Shaping a nanobody against the sulfur carrier protein ThiS

A phenylalanine sits just ahead of the glycine-rich tail of ThiS, a bacterial sulfur carrier protein and our target. Beside it runs a strand with greasy and acidic side chains close together. All the structures and binding effects I describe were computed, and experiments would be needed to confirm them.

Here is the target: MLQILPSALFNNEVVVEIIVNGKKAECGEGKTVCELLSGLCVAPERTVVELRGEILSRELFAETVLCEGDKIEIIRFVGGG

And here is the starting nanobody: QVQLVESGGRLVQTGGSLRLSCAASGDTSSIFAMGWFRQAPGKEREFVAAILWRYDSPYYADSVAGRFTISRDNAKNTVALQMNSLKPEDTAIYYCAAFQKDGSELSPAYWGQGTQVTVSS

This is the structural model for those sequences.
Amino acid sequence: MLQILPSALFNNEVVVEIIVNGKKAECGEGKTVCELLSGLCVAPERTVVELRGEILSRELFAETVLCEGDKIEIIRFVGGG
Amino acid sequence: QVQLVESGGRLVQTGGSLRLSCAASGDTSSIFAMGWFRQAPGKEREFVAAILWRYDSPYYADSVAGRFTISRDNAKNTVALQMNSLKPEDTAIYYCAAFQKDGSELSPAYWGQGTQVTVSS
């Protein structure tokens, strides 16, 4: 992607479509669960993640890559306030 | 809509045990997890324990791990919190909470009215 135009800058990203908490979202190809959580500003130690119908253990967040069509459910254990 | 009703809060002595119960009713098909939060006077509400509805997998705050046990009764859409080795620091209003599947806020969608637990010296 060598052309520098506004549309070319927005179009040179390779993305996959995933479903996050029931809503369609795009993420960069090769993005990990850990990177997704960072973009959502959630602390991994206070979250539960279900990916592809199974609970993903926290030690796997950094090595688990999101793929086209992935369904991910994320919840946080925080109280009101 | 989901309705959550807690029961079981009372006064107990330090070192004692207590079991809380929470019944869910209404449209419970969207529940992803249920659990307990608590709020002591002058403090913010904090997480205590939760259990994933489909997986029966429990999660605990560090302050209660090893002393509290969360479980569910599939036949009755209820969760229970068994609280052992109670300390005065456990004194709080305990709220049942439910996490909705596909919830956009990443936090509980439903709350009960709360049940008072008081642990005396």

Numbering runs sequentially along each chain, with no antibody scheme. In the starting model, the target's Phe77 was surrounded by the binder's Phe47, Ala50, Tyr59 and Phe99. The binder's CDR2 reached toward the target's Glu50, while CDR3 lay along the strand from Glu73 to Arg76. A script chose the edits, all in the binder, and each step was compared with the current lead, the best design up to then.

The first step changed Leu52 to Asp and Phe99 to Val, which sharply lowered predicted affinity from the starting baseline. Leu52, in CDR2, had rested on the target's Val48 and Ile55, and Phe99, in CDR3, on its Ile75 and Phe77. The variant had no reliable pose, but a charge against one greasy patch and less bulk against the other could both be costly.

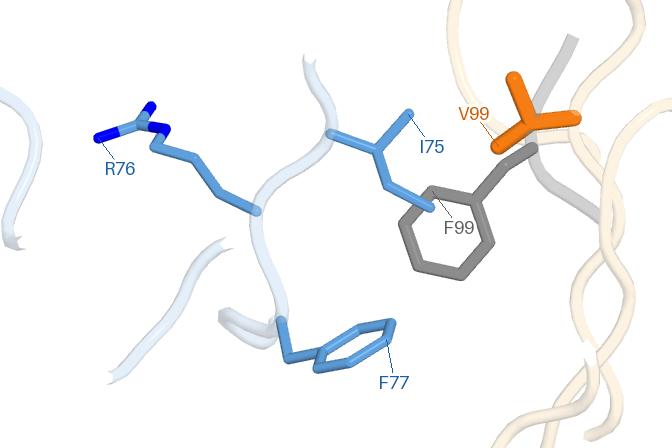
Phe99 to Val, overlaid on the earlier pose near the target's Ile75 and Phe77, with the old side chain gray, the new one orange and target residues blue. These views use one predicted model apiece and draw its polar contacts as dashes; a bond that most other predictions lack is treated as absent in the text.

With Ala33 to Ile and Phe99 to Leu in place, the binder was predicted to fall far short of the current lead. Ala33, in CDR1, had only grazed the target's Ile75. No dependable complex emerged, so crowding by isoleucine and loss of the neighbouring ring remained guesses.

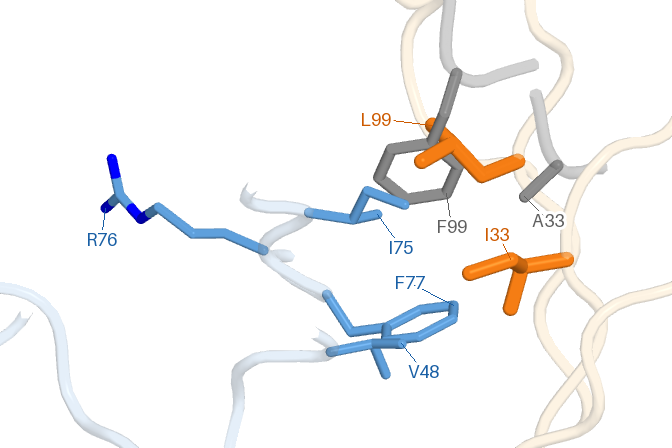
Ala33 to Ile and Phe99 to Leu, with the target's Val48, Ile75 and Phe77.

Introducing Phe32 to Tyr and Phe99 to Gly greatly decreased computed affinity. Phe32, in CDR1, had lain against the target's Glu50 and Ile75. The binding mode became uncertain, plausibly because glycine left nothing to cover the target's Ile75 and Phe77, though the added hydroxyl may also have mattered.

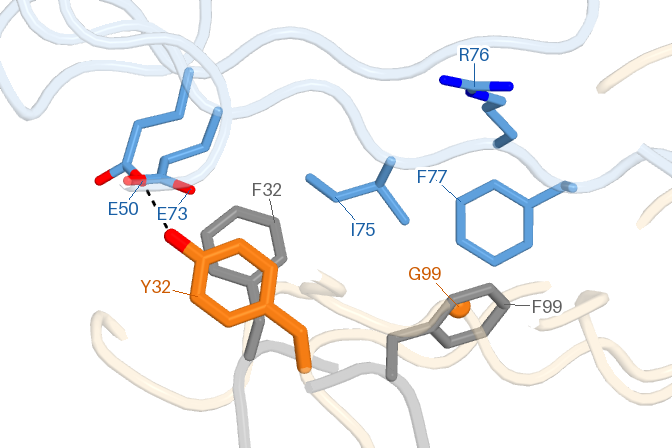
Phe32 to Tyr and Phe99 to Gly, with the target's Glu50, Ile75 and Phe77.

The variant carrying Ala50 to Asp and Leu52 to Asp was a weaker binder in the prediction. These CDR2 positions had faced the target's Phe77, Val48 and Ile55. The model could not place the variant convincingly. Carboxylates give up water reluctantly, and those hydrocarbon side chains would offer nothing in return.

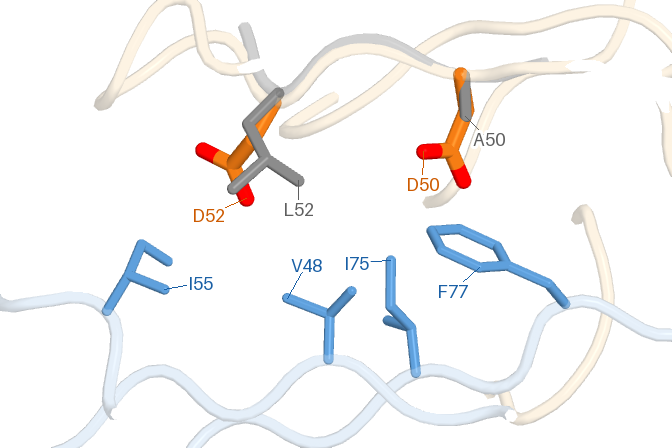
Ala50 to Asp and Leu52 to Asp, overlaid on the earlier pose near the target's Val48, Ile55 and Phe77.

The predicted consequence of Phe99 to Ile with Asp102 to Gly was weakened binding. Asp102, in CDR3, had nestled against the target's Asn21 and Gly22, hydrogen bonding to the Gly22 backbone and, through its own backbone, to Glu73. Glycine would remove an unfavourable charge near the target's Glu73, but also the side-chain contacts. Without a trustworthy pose, I could not divide the blame.

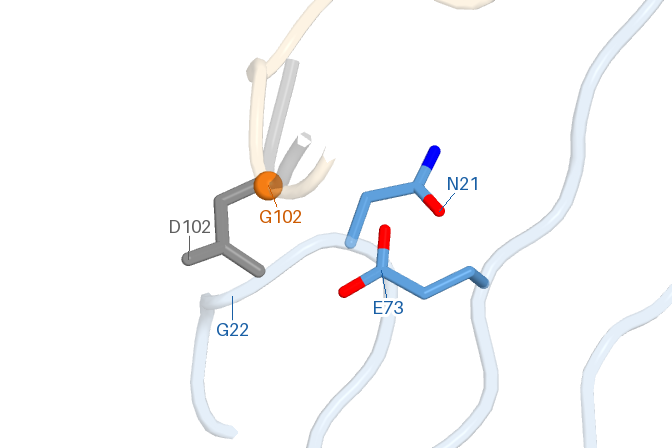
Asp102 to Gly, with the target's Asn21, Gly22 and Glu73.

If I had to sum up the prediction for Arg54 to Tyr and Lys101 to Arg in a word, it would be better. Arg54, in CDR2, had formed a salt bridge with the target's Glu50 and a hydrogen bond to its Gly53 backbone, whereas tyrosine made no lasting contact. Meanwhile position 101, which had merely leaned on the target's Glu73, took over the salt bridge. Perhaps Glu50 was more comfortably reached from CDR3. Both edits went forward in the new lead.

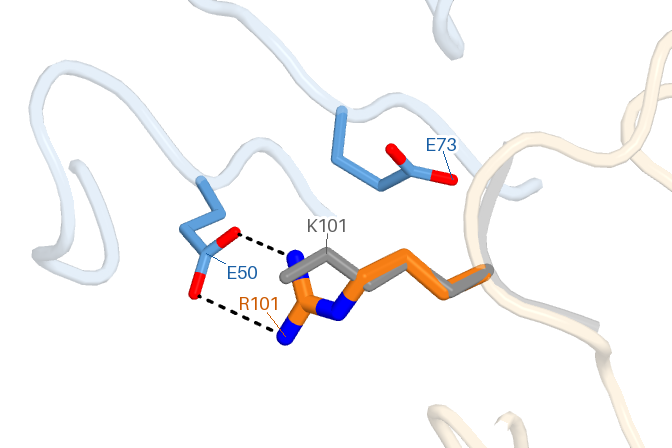
Lys101 to Arg, with the target's Glu50 and Glu73.

Against that baseline, Ser57 to Asn with Phe99 to Ile kept predicted affinity about level. In CDR2, Asn57 brushed the target's Ile55, where serine had made no stable contact. Ile99 still covered the target's Ile75 and Phe77, and the binder's Trp111 picked up the target's Gly79. So an aromatic ring was not indispensable at 99, at least in this company. The current lead stayed.

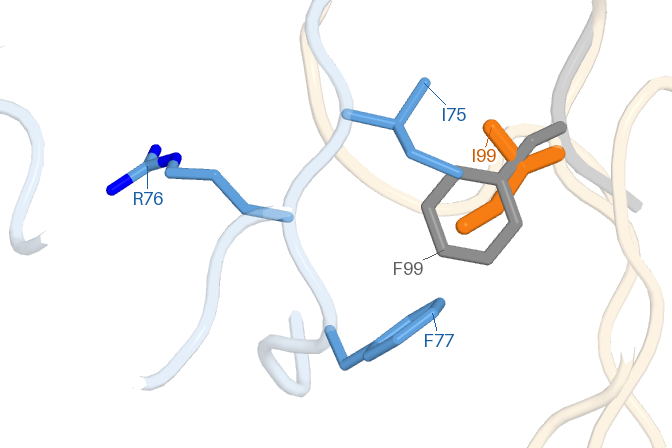
Phe99 to Ile, with the target's Ile75, Arg76 and Phe77.

With Gly103 to Asn and Ser104 to Val in CDR3, the modelled binder appeared to outbind the current lead. Asn103 kept the backbone hydrogen bond that glycine had made to the target's Asn21. Val104 settled against the target's Lys23, which serine had hardly reached, and the binder's Arg101 added packing on the target's Glu73. A snugger loop may explain the gain, and both edits were kept.

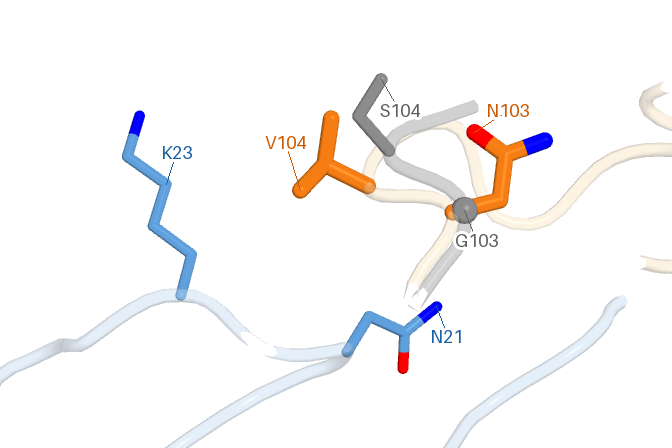
Gly103 to Asn and Ser104 to Val, with the target's Asn21 and Lys23.

Introducing Phe32 to Asn and Asp102 to Gly cut computed affinity severely. Phe32 had by now spanned the target's Glu50, Glu73 and Ile75, while asparagine reached only Ile75. Gly102 retained the backbone bond to the target's Glu73 but let go of Asn21 and Gly22. Relieving the charge repulsion apparently did not make up for these losses.

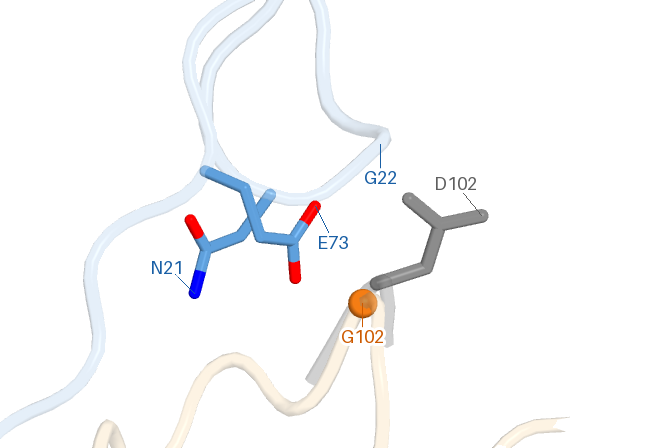
Asp102 to Gly, with the target's Asn21, Gly22 and Glu73.

As a variant of the current lead, Phe32 to Tyr with Asn103 to Thr was predicted to be a much weaker binder. No credible pose showed what became of the ring's packing or the backbone bond to the target's Asn21. The hydroxyl might fit poorly at 32, or branched threonine might strain a turn that had accepted glycine and asparagine.

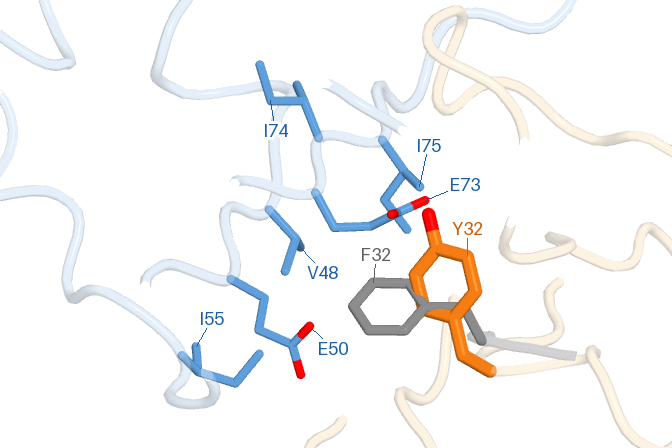
Phe32 to Tyr, overlaid on the earlier pose near the target's Glu50, Glu73 and Ile75.

The computed consequence of Tyr55 to Thr and Phe99 to Gly was greatly weakened binding. Tyr55, in CDR2, had lain on the target's Glu50 and Ile55 and hydrogen bonded to Glu50 and the Gly53 backbone. Threonine is probably too short for that job, and glycine again stripped position 99. The complex could not be modelled with confidence.

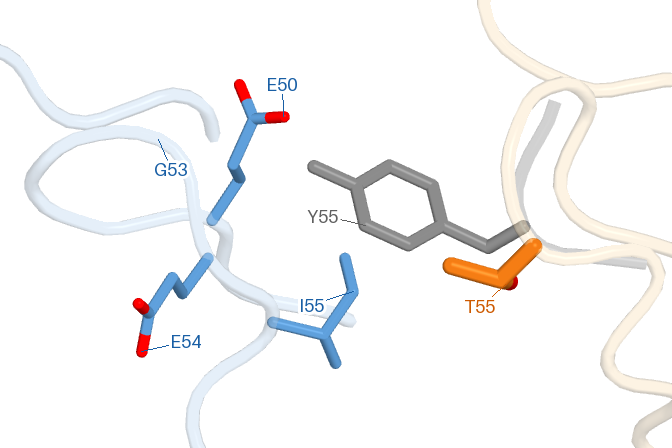
Tyr55 to Thr, overlaid on the earlier pose near the target's Glu50, Gly53 and Ile55.

My word for the predicted effect of Ser57 to Asn with Val104 to Ala would be better. Neither residue at 57 held a persistent contact, and Ala104 traded valine's packing on the target's Lys23 for a light touch on Asn21. The contacts did not explain this gain, though they suggested that packing on Lys23 was dispensable. The pair became part of the current lead.

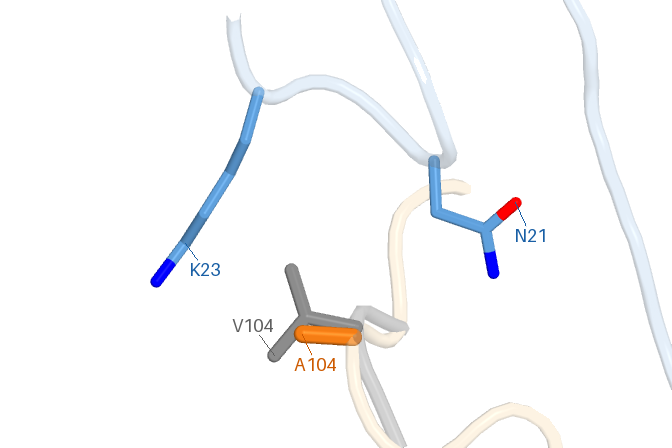
Val104 to Ala, with the target's Asn21 and Lys23.

From this baseline, Tyr55 to Asn with Asp102 to Gly lowered predicted affinity steeply. Asn55 lost tyrosine's hydrogen bonds and only skimmed the target's Ile55, while Gly102 again kept just its backbone bond to Glu73. The binder's Phe32 shifted from the target's Glu73 to Val48, and its Tyr54 met the target's Ile55, apparently without compensating.

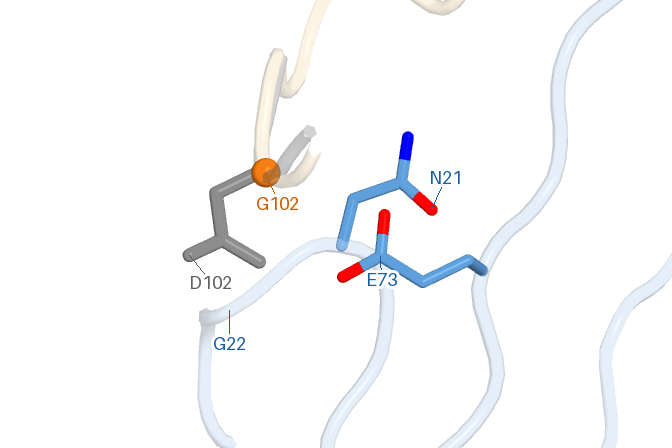
Asp102 to Gly, with the target's Asn21, Gly22 and Glu73.

With Phe32 to Asn and Tyr55 to Phe, the binder was expected to underperform the current lead. Phe55 still lay on the target's Glu50 and Ile55 but, lacking a hydroxyl, made no hydrogen bonds. Asn32 again reached only the target's Ile75. The binder's Ala104 and Leu106 gained packing on the target's Lys23 and Asn21 respectively, yet Leu106 lost its backbone pairing with Arg76. Any of these losses could have contributed.

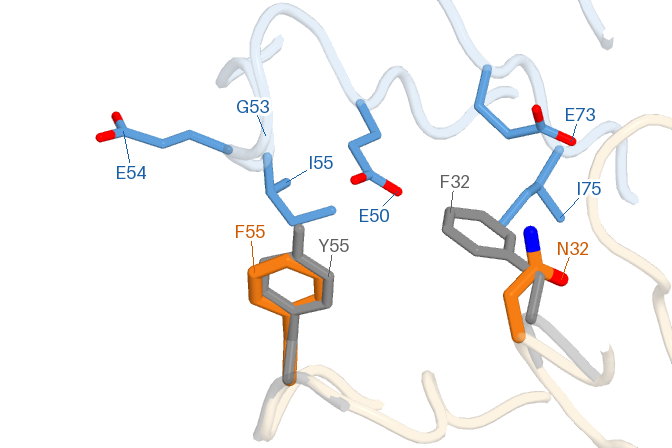
Phe32 to Asn and Tyr55 to Phe, with the target's Glu50, Gly53, Ile55, Glu73 and Ile75.

Introducing Phe99 to Gln and Asp102 to Tyr produced a large drop in modelled affinity. Gln99 kept the target's Ile75 and found a hydrogen bond to the Ile74 backbone, but abandoned Phe77. Tyr102 preserved the packing and the bond to the target's Glu73, but not the bond to Gly22. The binder's Leu106 also lost its pairing with the target's Arg76. One new polar contact seemed poor payment for all that.

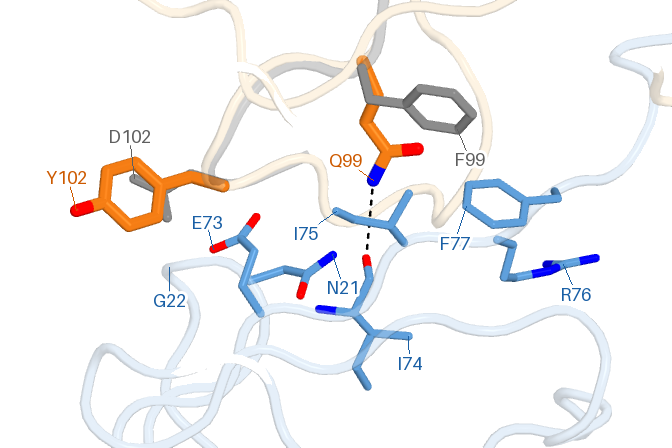
Phe99 to Gln and Asp102 to Tyr, with the target's Asn21, Gly22, Glu73, Ile74, Ile75 and Phe77.

The variant with Leu52 to Val and Phe99 to Arg was computed to be a far weaker binder. Its pose was unresolved. Valine may have fallen short of the target's Val48 and Ile55, and arginine would have brought a charge to the greasy Ile75 and Phe77.

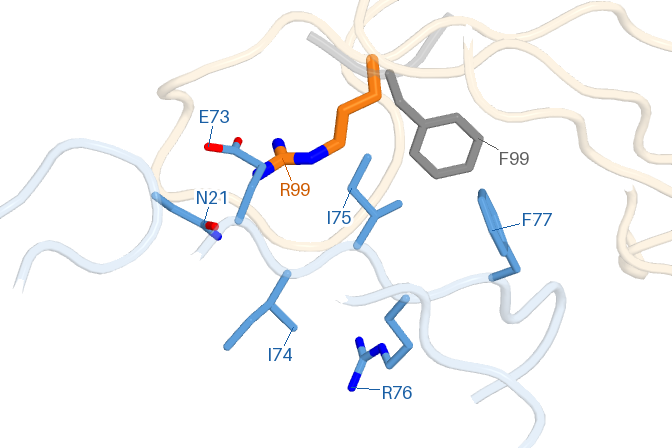
Phe99 to Arg, with the target's Ile75, Arg76 and Phe77.

The best design overall carried Arg54 to Tyr, Ser57 to Asn, Lys101 to Arg, Gly103 to Asn and Ser104 to Ala. It was predicted to bind far better than the start, with moderate confidence in the modelled interface.

Its sequence was: QVQLVESGGRLVQTGGSLRLSCAASGDTSSIFAMGWFRQAPGKEREFVAAILWYYDNPYYADSVAGRFTISRDNAKNTVALQMNSLKPEDTAIYYCAAFQRDNAELSPAYWGQGTQVTVSS

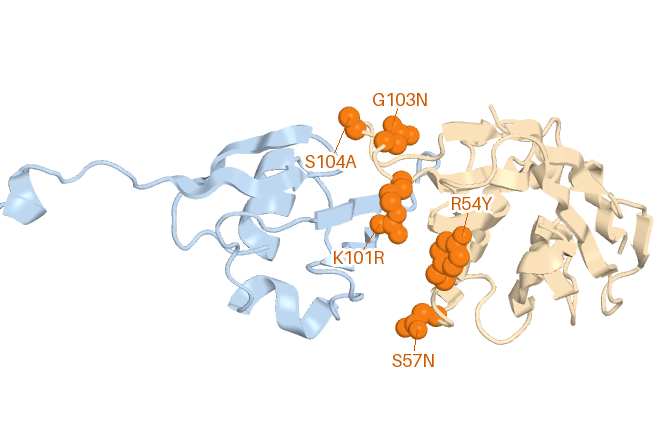
The whole final complex, with the target pale blue, the binder pale orange and side chains that differ from the start as orange spheres.

So what does this target want? Since edits came in pairs, single-position preferences are inferences. The predictions favored hydrophobic cover for the target's Val48, Ile55, Ile75 and Phe77, supplied by the binder's Phe32, Leu52, a small Ala50 and a bulky residue at 99, where phenylalanine served and isoleucine was once tolerated. The binder's Phe47 and Tyr59, never varied, completed that cover, while its Phe37 and Arg45 met the target's tail.

Around this core, the predictions favored the binder's Tyr55 and Arg101 as partners for the target's Glu50, Asp102 against the target's Asn21 and Gly22 despite the nearby like charge, and backbone pairing between the binder's Leu106 and the target's Arg76. The binder's positions 54, 57, 103 and 104 left room for change. What the predictions discouraged was charge or lost bulk against the greasy patch, a replacement for Phe32, and giving up the hydrogen bonds of Tyr55 or Asp102.